Q: How does the starting nanobody sit on its target, a Bacteroidota transcriptional repressor or possibly one domain of it?

Target: MDKKLHQYLSGFGVKPSLQRLAIMEYLMTHRTHPTADEIFNALSPSMPTLSKTTVYNTLKLFAEQGAVLSLDIDPKNTHFDGDITPHTHFYCKSCGAIHDLSMVEGDRLMQAVPDGLQVTEVQVYYKGLCRKCSRGVD

Starting binder: EVQLVESGGGLVQPGRSLTLSCAASGFPFSAGAAGWYRQAPGKQRELVAAIGFFFIHYADSVKGRFTISRDNAKNSIYLQMNSLRPEDTALYYCAAFKYHNNVRTYYWGQGTQVTVSS

In silico complex, binder last:
């Protein structure tokens, strides 16, 4: 695990550190789409020198360099995803759960953009009620 | 310059197997994400399989039949296609992709044709 994570971070131009490796390992071993606060709360008992600022700055650096995805799907908080392969997300408006979905139409989304517009970001989000919460509403 | 070169396509009978290969230069598969897409005539290009450092995804239509793998020493990815069906007939593209500030940039090969026909 450590050597693979070291190589992963280095491949994105991120110098590995103990705290950066721990944050990345959390993202790679937990498919929960955590917020920065959730990562801080999970790691701080075992890393007493870790600060919230370090977690936020590290996640920002990871997303800037392309080592993780940042998700704006939840209106209250940014979530992070260690899986950078093509896929989409579903957000349950009742319980807040985020689910991974397959990629829908990668090429077609870009083909709809008129000439003269420079697209710097495309995110596809589905929002609604998950299976559990929709049964409770019905 | 990123270059991706696919190989291994061909004409095969239904139920048979093929292995596609993609070798890259200018893009390290060890530190990025890559995958196989396909496009049948008159259809949109669709994701078949993707491989990241820790994660693999498959299209539902190929799960259990296709396997993506990576050889970092050869800077190559592979697609093992078993139990081929006529609906798998398509031009298969190797793709590499990376992100910068959540912006995904794709790099494409020229494609290799797979035809499944009796």
């Amino acid at each position: 695990m450590d050597k693979k994570l070291h190589q992963y971070l280095s491949g994105f131009g991120v110098k590995p550190s103990l705290q950066r490796l721990a944050i990345m390992e959390y993202l790679m071993t937990h498919r929960t789409h955590p917020t920065a606060d959730e990562i801080f709360n999970a790691l701080s008992p075992s890393m007493p020198t870790l600060s919230k600022t370090t977690v936020y700055n590290t996640l920002k650096l990871f997303a800037e360099q392309g080592a993780v995805l940042s998700l704006d799907i939840d209106p209250k908080n940014t979530h992070f995803d260690g899986d950078i392969t093509p896929h989409t997300h579903f957000y349950c408006k009742s319980c807040g759960a985020i689910h991974d979905l397959s990629m829908v139409e990668g090429d077609r989304l870009m083909q709809a953009v008129p000439d003269g517009l420079q697209v710097t970001e495309v995110q596809v989000y589905y929002k609604g009620l998950c299976r559990k919460c929709s049964r409770g509403v019905d | 310059e990123v270059q991706l070169v696919e190989s291994g396509g061909g004409l095969v009978q239904p139920g048979r197997s093929l292995t596609l290969s993609c070798a890259a230069s200018g893009f390290p598969f060890s530190a990025g994400a890559a995958g196989w897409y396909r496009q049948a005539p008159g259809k949109q290009r669709e994701l078949v399989a993707a491989i990241g450092f820790f994660f693999i995804h498959y299209a539902d239509s190929v799960k259990g039949r296709f396997t993506i793998s990576r050889d970092n020493a050869k800077n190559s990815i592979y697609l093992q296609m078993n139990s081929l069906r006529p609906e798998d007939t398509a031009l298969y593209y190797c793709a590499a992709f990376k992100y910068h500030n959540n912006v995904r940039t794709y790099y494409w090969g020229q494609g290799t044709q797979v035809t499944v026909s009796s």

A: Every structure and outcome here is computed, not measured. Numbering runs sequentially along each chain, not by an antibody scheme.

In the binder's CDR2 loop, Phe53, Phe54 and Phe55 cover a patch including target Leu5, Tyr8 and Met28, while binder His57 hydrogen-bonds to target Asp83 and Thr85. CDR3 lies against target Leu69, Ile84 and Pro86, with hydrogen bonds to the target backbone at Glu64, Ser70 and Ile84. The framework reaches target Asp107 and Arg108.

Q: What does Y99G+N102Q do?

A: Predicted binding is about unchanged, so the start remains the running best. Glycine gives up binder Tyr99's packing and its hydrogen bond to target Ile84, while Gln102 bonds to target Asp72 instead of Ser70. Binder Arg104 and Asn101 pick up the vacated backbone partners, which may compensate.

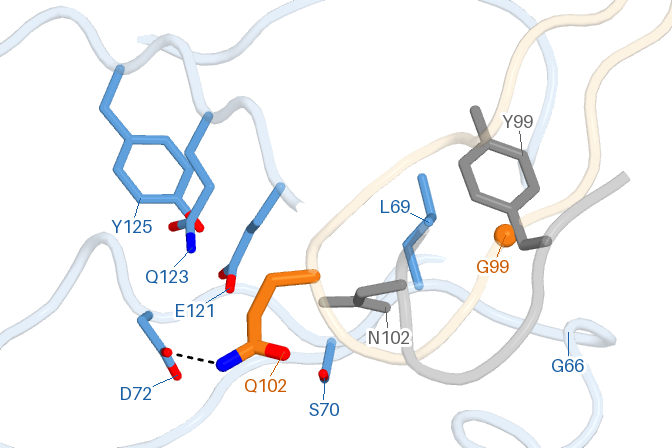
Y99G+N102Q near target Gly66, Leu69, Ser70 and Asp72, with old side chains gray, new ones orange and target residues blue. Here and below, any dashes link polar atoms that lie close in one sampled model; the text counts only contacts that most of the models share.

Q: And F53M+H57R?

A: This pair is predicted to boost binding and becomes the running best. Binder Met53 keeps the packing against target Lys4 and Tyr8, and its backbone gains a hydrogen bond to that lysine. Binder Arg57 still bonds to target Thr85, now forms a salt bridge with Asp83, and reaches His87 and the Pro86 backbone. Its length and charge plausibly outweigh the proximity of positive target Arg31, though neither edit can be credited alone.

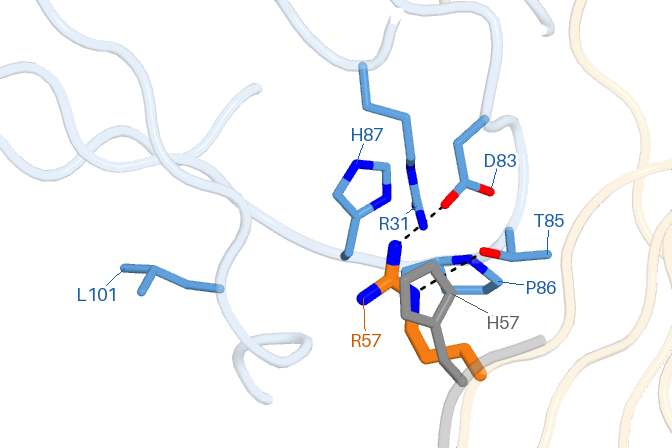
H57R among target Arg31, Asp83, Thr85, Pro86 and His87.

Q: How does H100A+Y106R fare?

A: It ties with the running best in silico and is set aside. Alanine loses binder His100's hydrogen bond to the target Glu64 backbone, while binder position 106 only grazes the target with either side chain. Binder Arg104 takes over from Tyr99 in bonding to target Ile84, perhaps cushioning the change.

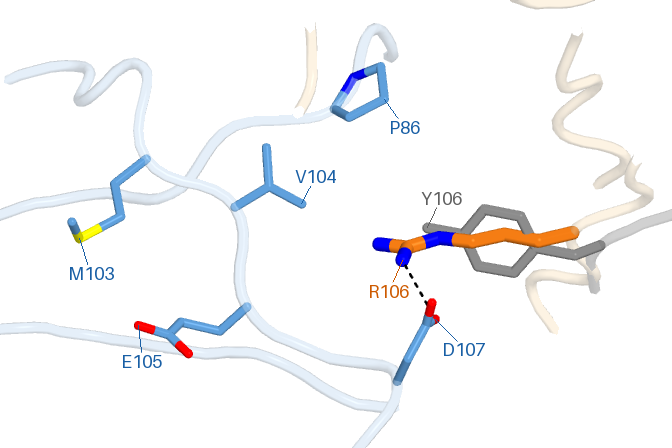
Y106R near target Pro86, Glu105 and Asp107.

Q: What about I56T+R104K?

A: The expected effect is neutral, and neither edit is kept. Binder position 56 has no stable contact before or after, and Lys104, like the arginine, merely brushes the target. Binder Tyr99 loses its hydrogen bond to target Ile84 at no evident cost.

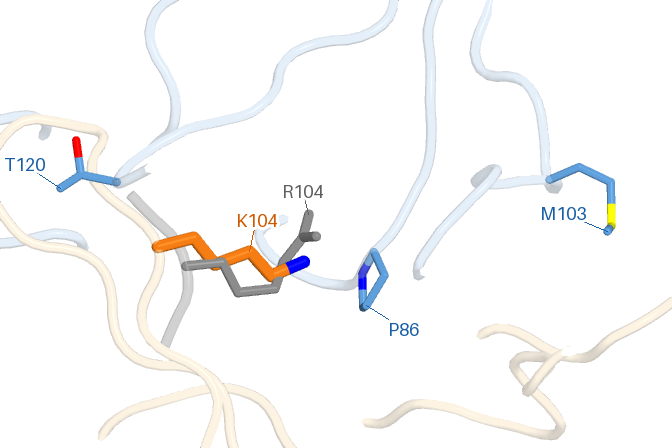
R104K beside target Pro86, Met103 and Thr120.

Q: What happens with F55K?

A: It is predicted to diminish binding, so binder Phe55 stays. The ring rests against target Met28, Arg31, Gly82 and Asp83. Lysine keeps only the Asp83 packing and brings a positive charge near Arg31, while neighbouring binder Phe54 loses contact with the target helix bearing Leu5 and Tyr8. Lost packing and repulsion probably both contribute.

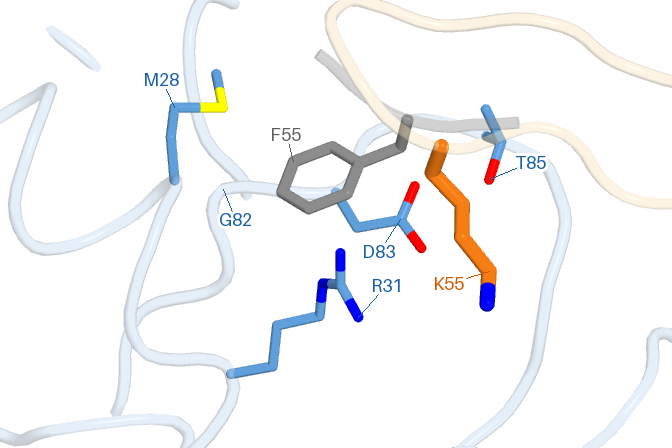
F55K with target Met28, Arg31, Gly82 and Asp83.

Q: And F55R?

A: This design underperforms in silico and is dropped. Arginine lies against target Arg31 and Asp83 but lacks the phenylalanine's contacts with Met28 and Gly82, and again places like charges together. The site seems to prefer an uncharged ring.

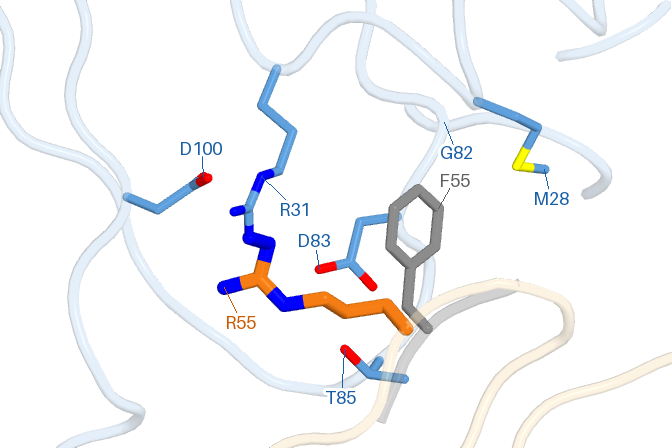
F55R beside target Met28, Arg31, Gly82 and Asp83.

Q: What comes of Y99L+H100T?

A: Computed binding holds level, leaving the running best in place. Binder Leu99 packs against target Leu69 and Ile84 as tyrosine does, and binder Arg104 supplies the hydrogen bond to that isoleucine's backbone. Binder Thr100 lacks histidine's bond to target Glu64. Neither original ring appears essential.

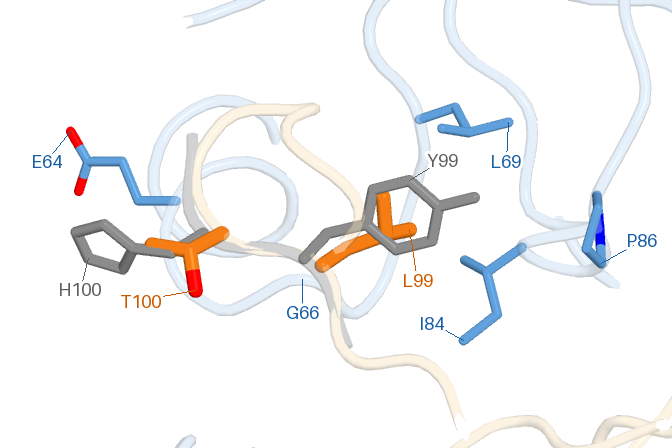
Y99L+H100T near target Glu64, Gly66, Leu69 and Ile84.

Q: How about R57S+N102M?

A: The pair is expected to hurt binding greatly and is not kept. Binder Ser57 retains the hydrogen bond to target Thr85 but loses arginine's salt bridge with Asp83 and its reach to Pro86 and His87. Binder Met102 trades asparagine's hydrogen bonds to target Ser70 for contact with Glu64. Binder Tyr99 and His100 also lose their bonds to the target backbone. Loosening both loops at once may explain the large drop, but each edit's share is unknown.

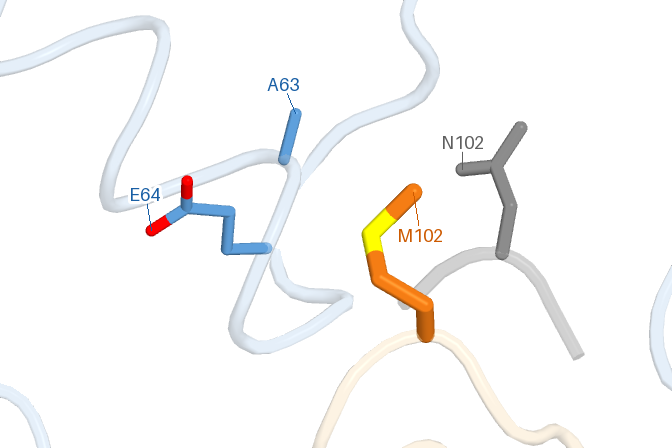
N102M near target Ala63 and Glu64, with the old binder laid onto the new pose.

Q: What does F54R do?

A: It makes no clear difference to predicted binding, so binder Phe54 remains. Arginine keeps the contact with target Met28 and exchanges packing against Lys4, Leu5 and Tyr8 for salt bridges with Asp2 and Glu25. Those acidic partners may repay what the ring provided.

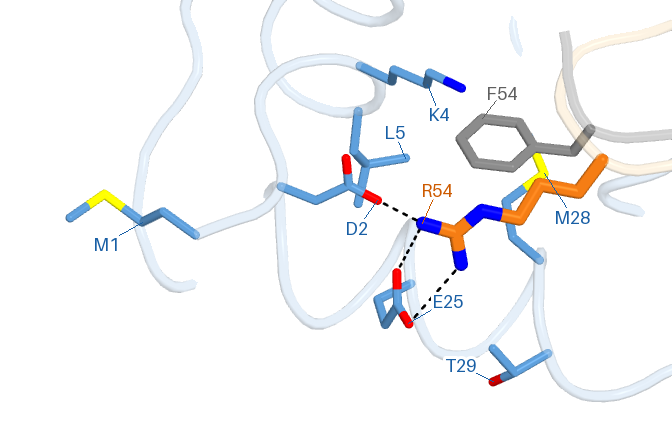
F54R among target Asp2, Lys4, Leu5, Glu25 and Met28.

Q: And A50Y?

A: Binding is predicted to diminish, and the edit is discarded. Binder Ala50 sits against target Thr85. Tyrosine also reaches Pro86, but the pose shifts: binder Phe97 leaves target Pro86, and binder Tyr99 loses its contact with target Leu69 and its bond to Ile84. The larger side chain probably does not fit the original arrangement.

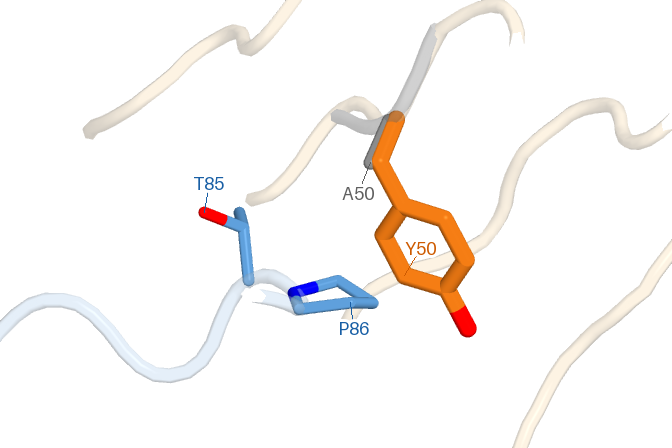
A50Y beside target Thr85 and Pro86.

Q: What is the effect of N101D?

A: The design is on a par with the running best in silico and is not adopted. Binder residue 101 bonds to target Glu64 backbone to backbone, which aspartate does too. The new negative charge near that glutamate seems tolerated.

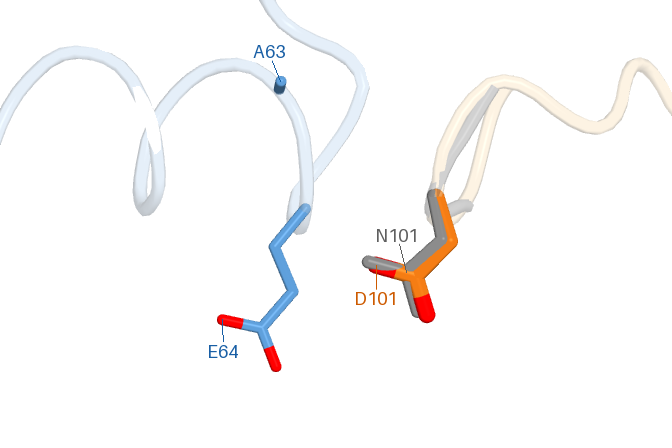
N101D next to target Ala63 and Glu64.

Q: How does A34M fare?

A: It outperforms the running best in silico and is carried forward with F53M+H57R. Neither alanine nor methionine at this binder CDR1 position makes lasting contact with the target, so contacts do not explain the gain. Methionine might fill the nanobody's own core better, but that is conjecture.

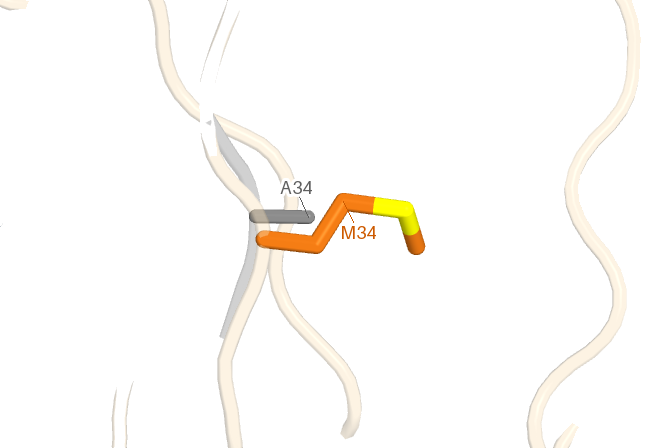
A34M, with no target residue close enough to be drawn.

Q: What about M53L?

A: Expected binding is much the same, and binder Met53 stays. Leucine preserves the backbone hydrogen bond to target Lys4 and the packing against Lys4 and Tyr8, and also touches Gln7. Either nonpolar side chain appears to suit this helix face.

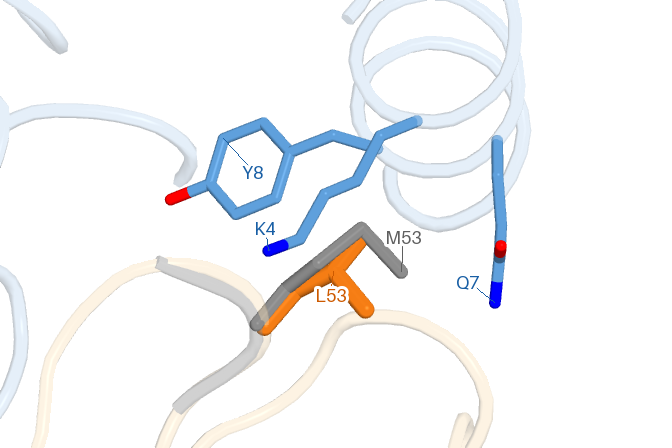
M53L against target Lys4, Gln7 and Tyr8.

Q: And F55R+N102G?

A: Together they are expected to hurt binding, so the running best stands. Binder Arg55 forms a salt bridge with target Asp83 here, yet still loses Met28 and Gly82 and sits near positive Arg31. Glycine removes binder Asn102's hydrogen bond to target Ser70. The result agrees with F55R alone, leaving the glycine's part uncertain.

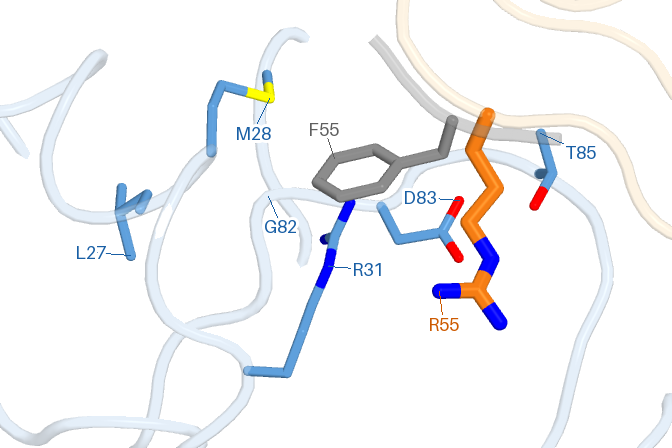
F55R among target Leu27, Met28, Arg31, Gly82 and Asp83.

Q: What happens with R57D?

A: It underperforms in silico, and binder Arg57 is retained. Aspartate holds none of arginine's contacts with target Asp83, Thr85, Pro86 or His87. It is probably too short, and its charge may be repelled by Asp83.

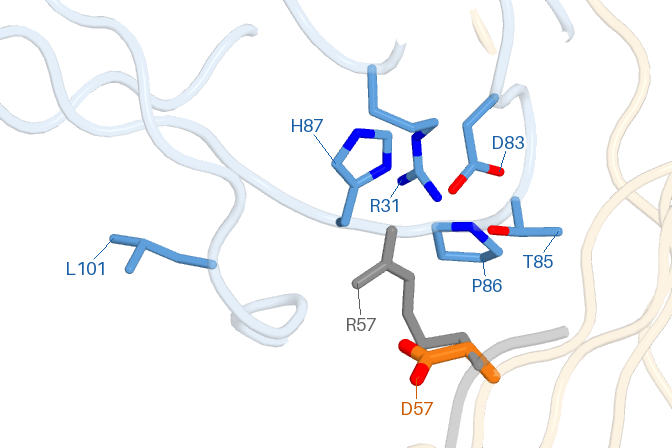
R57D near target Arg31, Asp83, Thr85, Pro86 and His87.

Q: Which design is best overall?

A: The one carrying A34M+F53M+H57R. It far outperforms the start in silico, and its interface is predicted with confidence.

Its sequence: EVQLVESGGGLVQPGRSLTLSCAASGFPFSAGAMGWYRQAPGKQRELVAAIGMFFIRYADSVKGRFTISRDNAKNSIYLQMNSLRPEDTALYYCAAFKYHNNVRTYYWGQGTQVTVSS

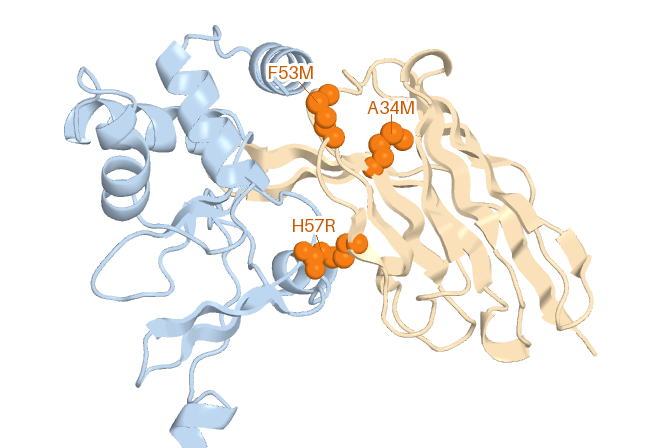
The whole complex, with the target pale blue, the binder pale orange and the A34M+F53M+H57R side chains as orange spheres.

Q: What does this target want from a binder?

A: The predictions favor a CDR2 that combines nonpolar packing with a well-placed charge: phenylalanine at binder position 55 against target Met28 and Arg31, and arginine at 57 engaging the target loop from Asp83 to His87. Binder position 53 accepts methionine or leucine, and 54 phenylalanine or arginine. Away from the interface, methionine is favored over alanine at binder position 34.

CDR3 supplies packing around target Leu69 and Ile84 and hydrogen bonds to the target backbone, and it tolerates several edits, perhaps because neighbouring residues can step in. In the binder, the predictions argue against a positive charge at 55, a bulky ring at 50, aspartate at 57, and stripping the polar contacts at 57 and 102 together.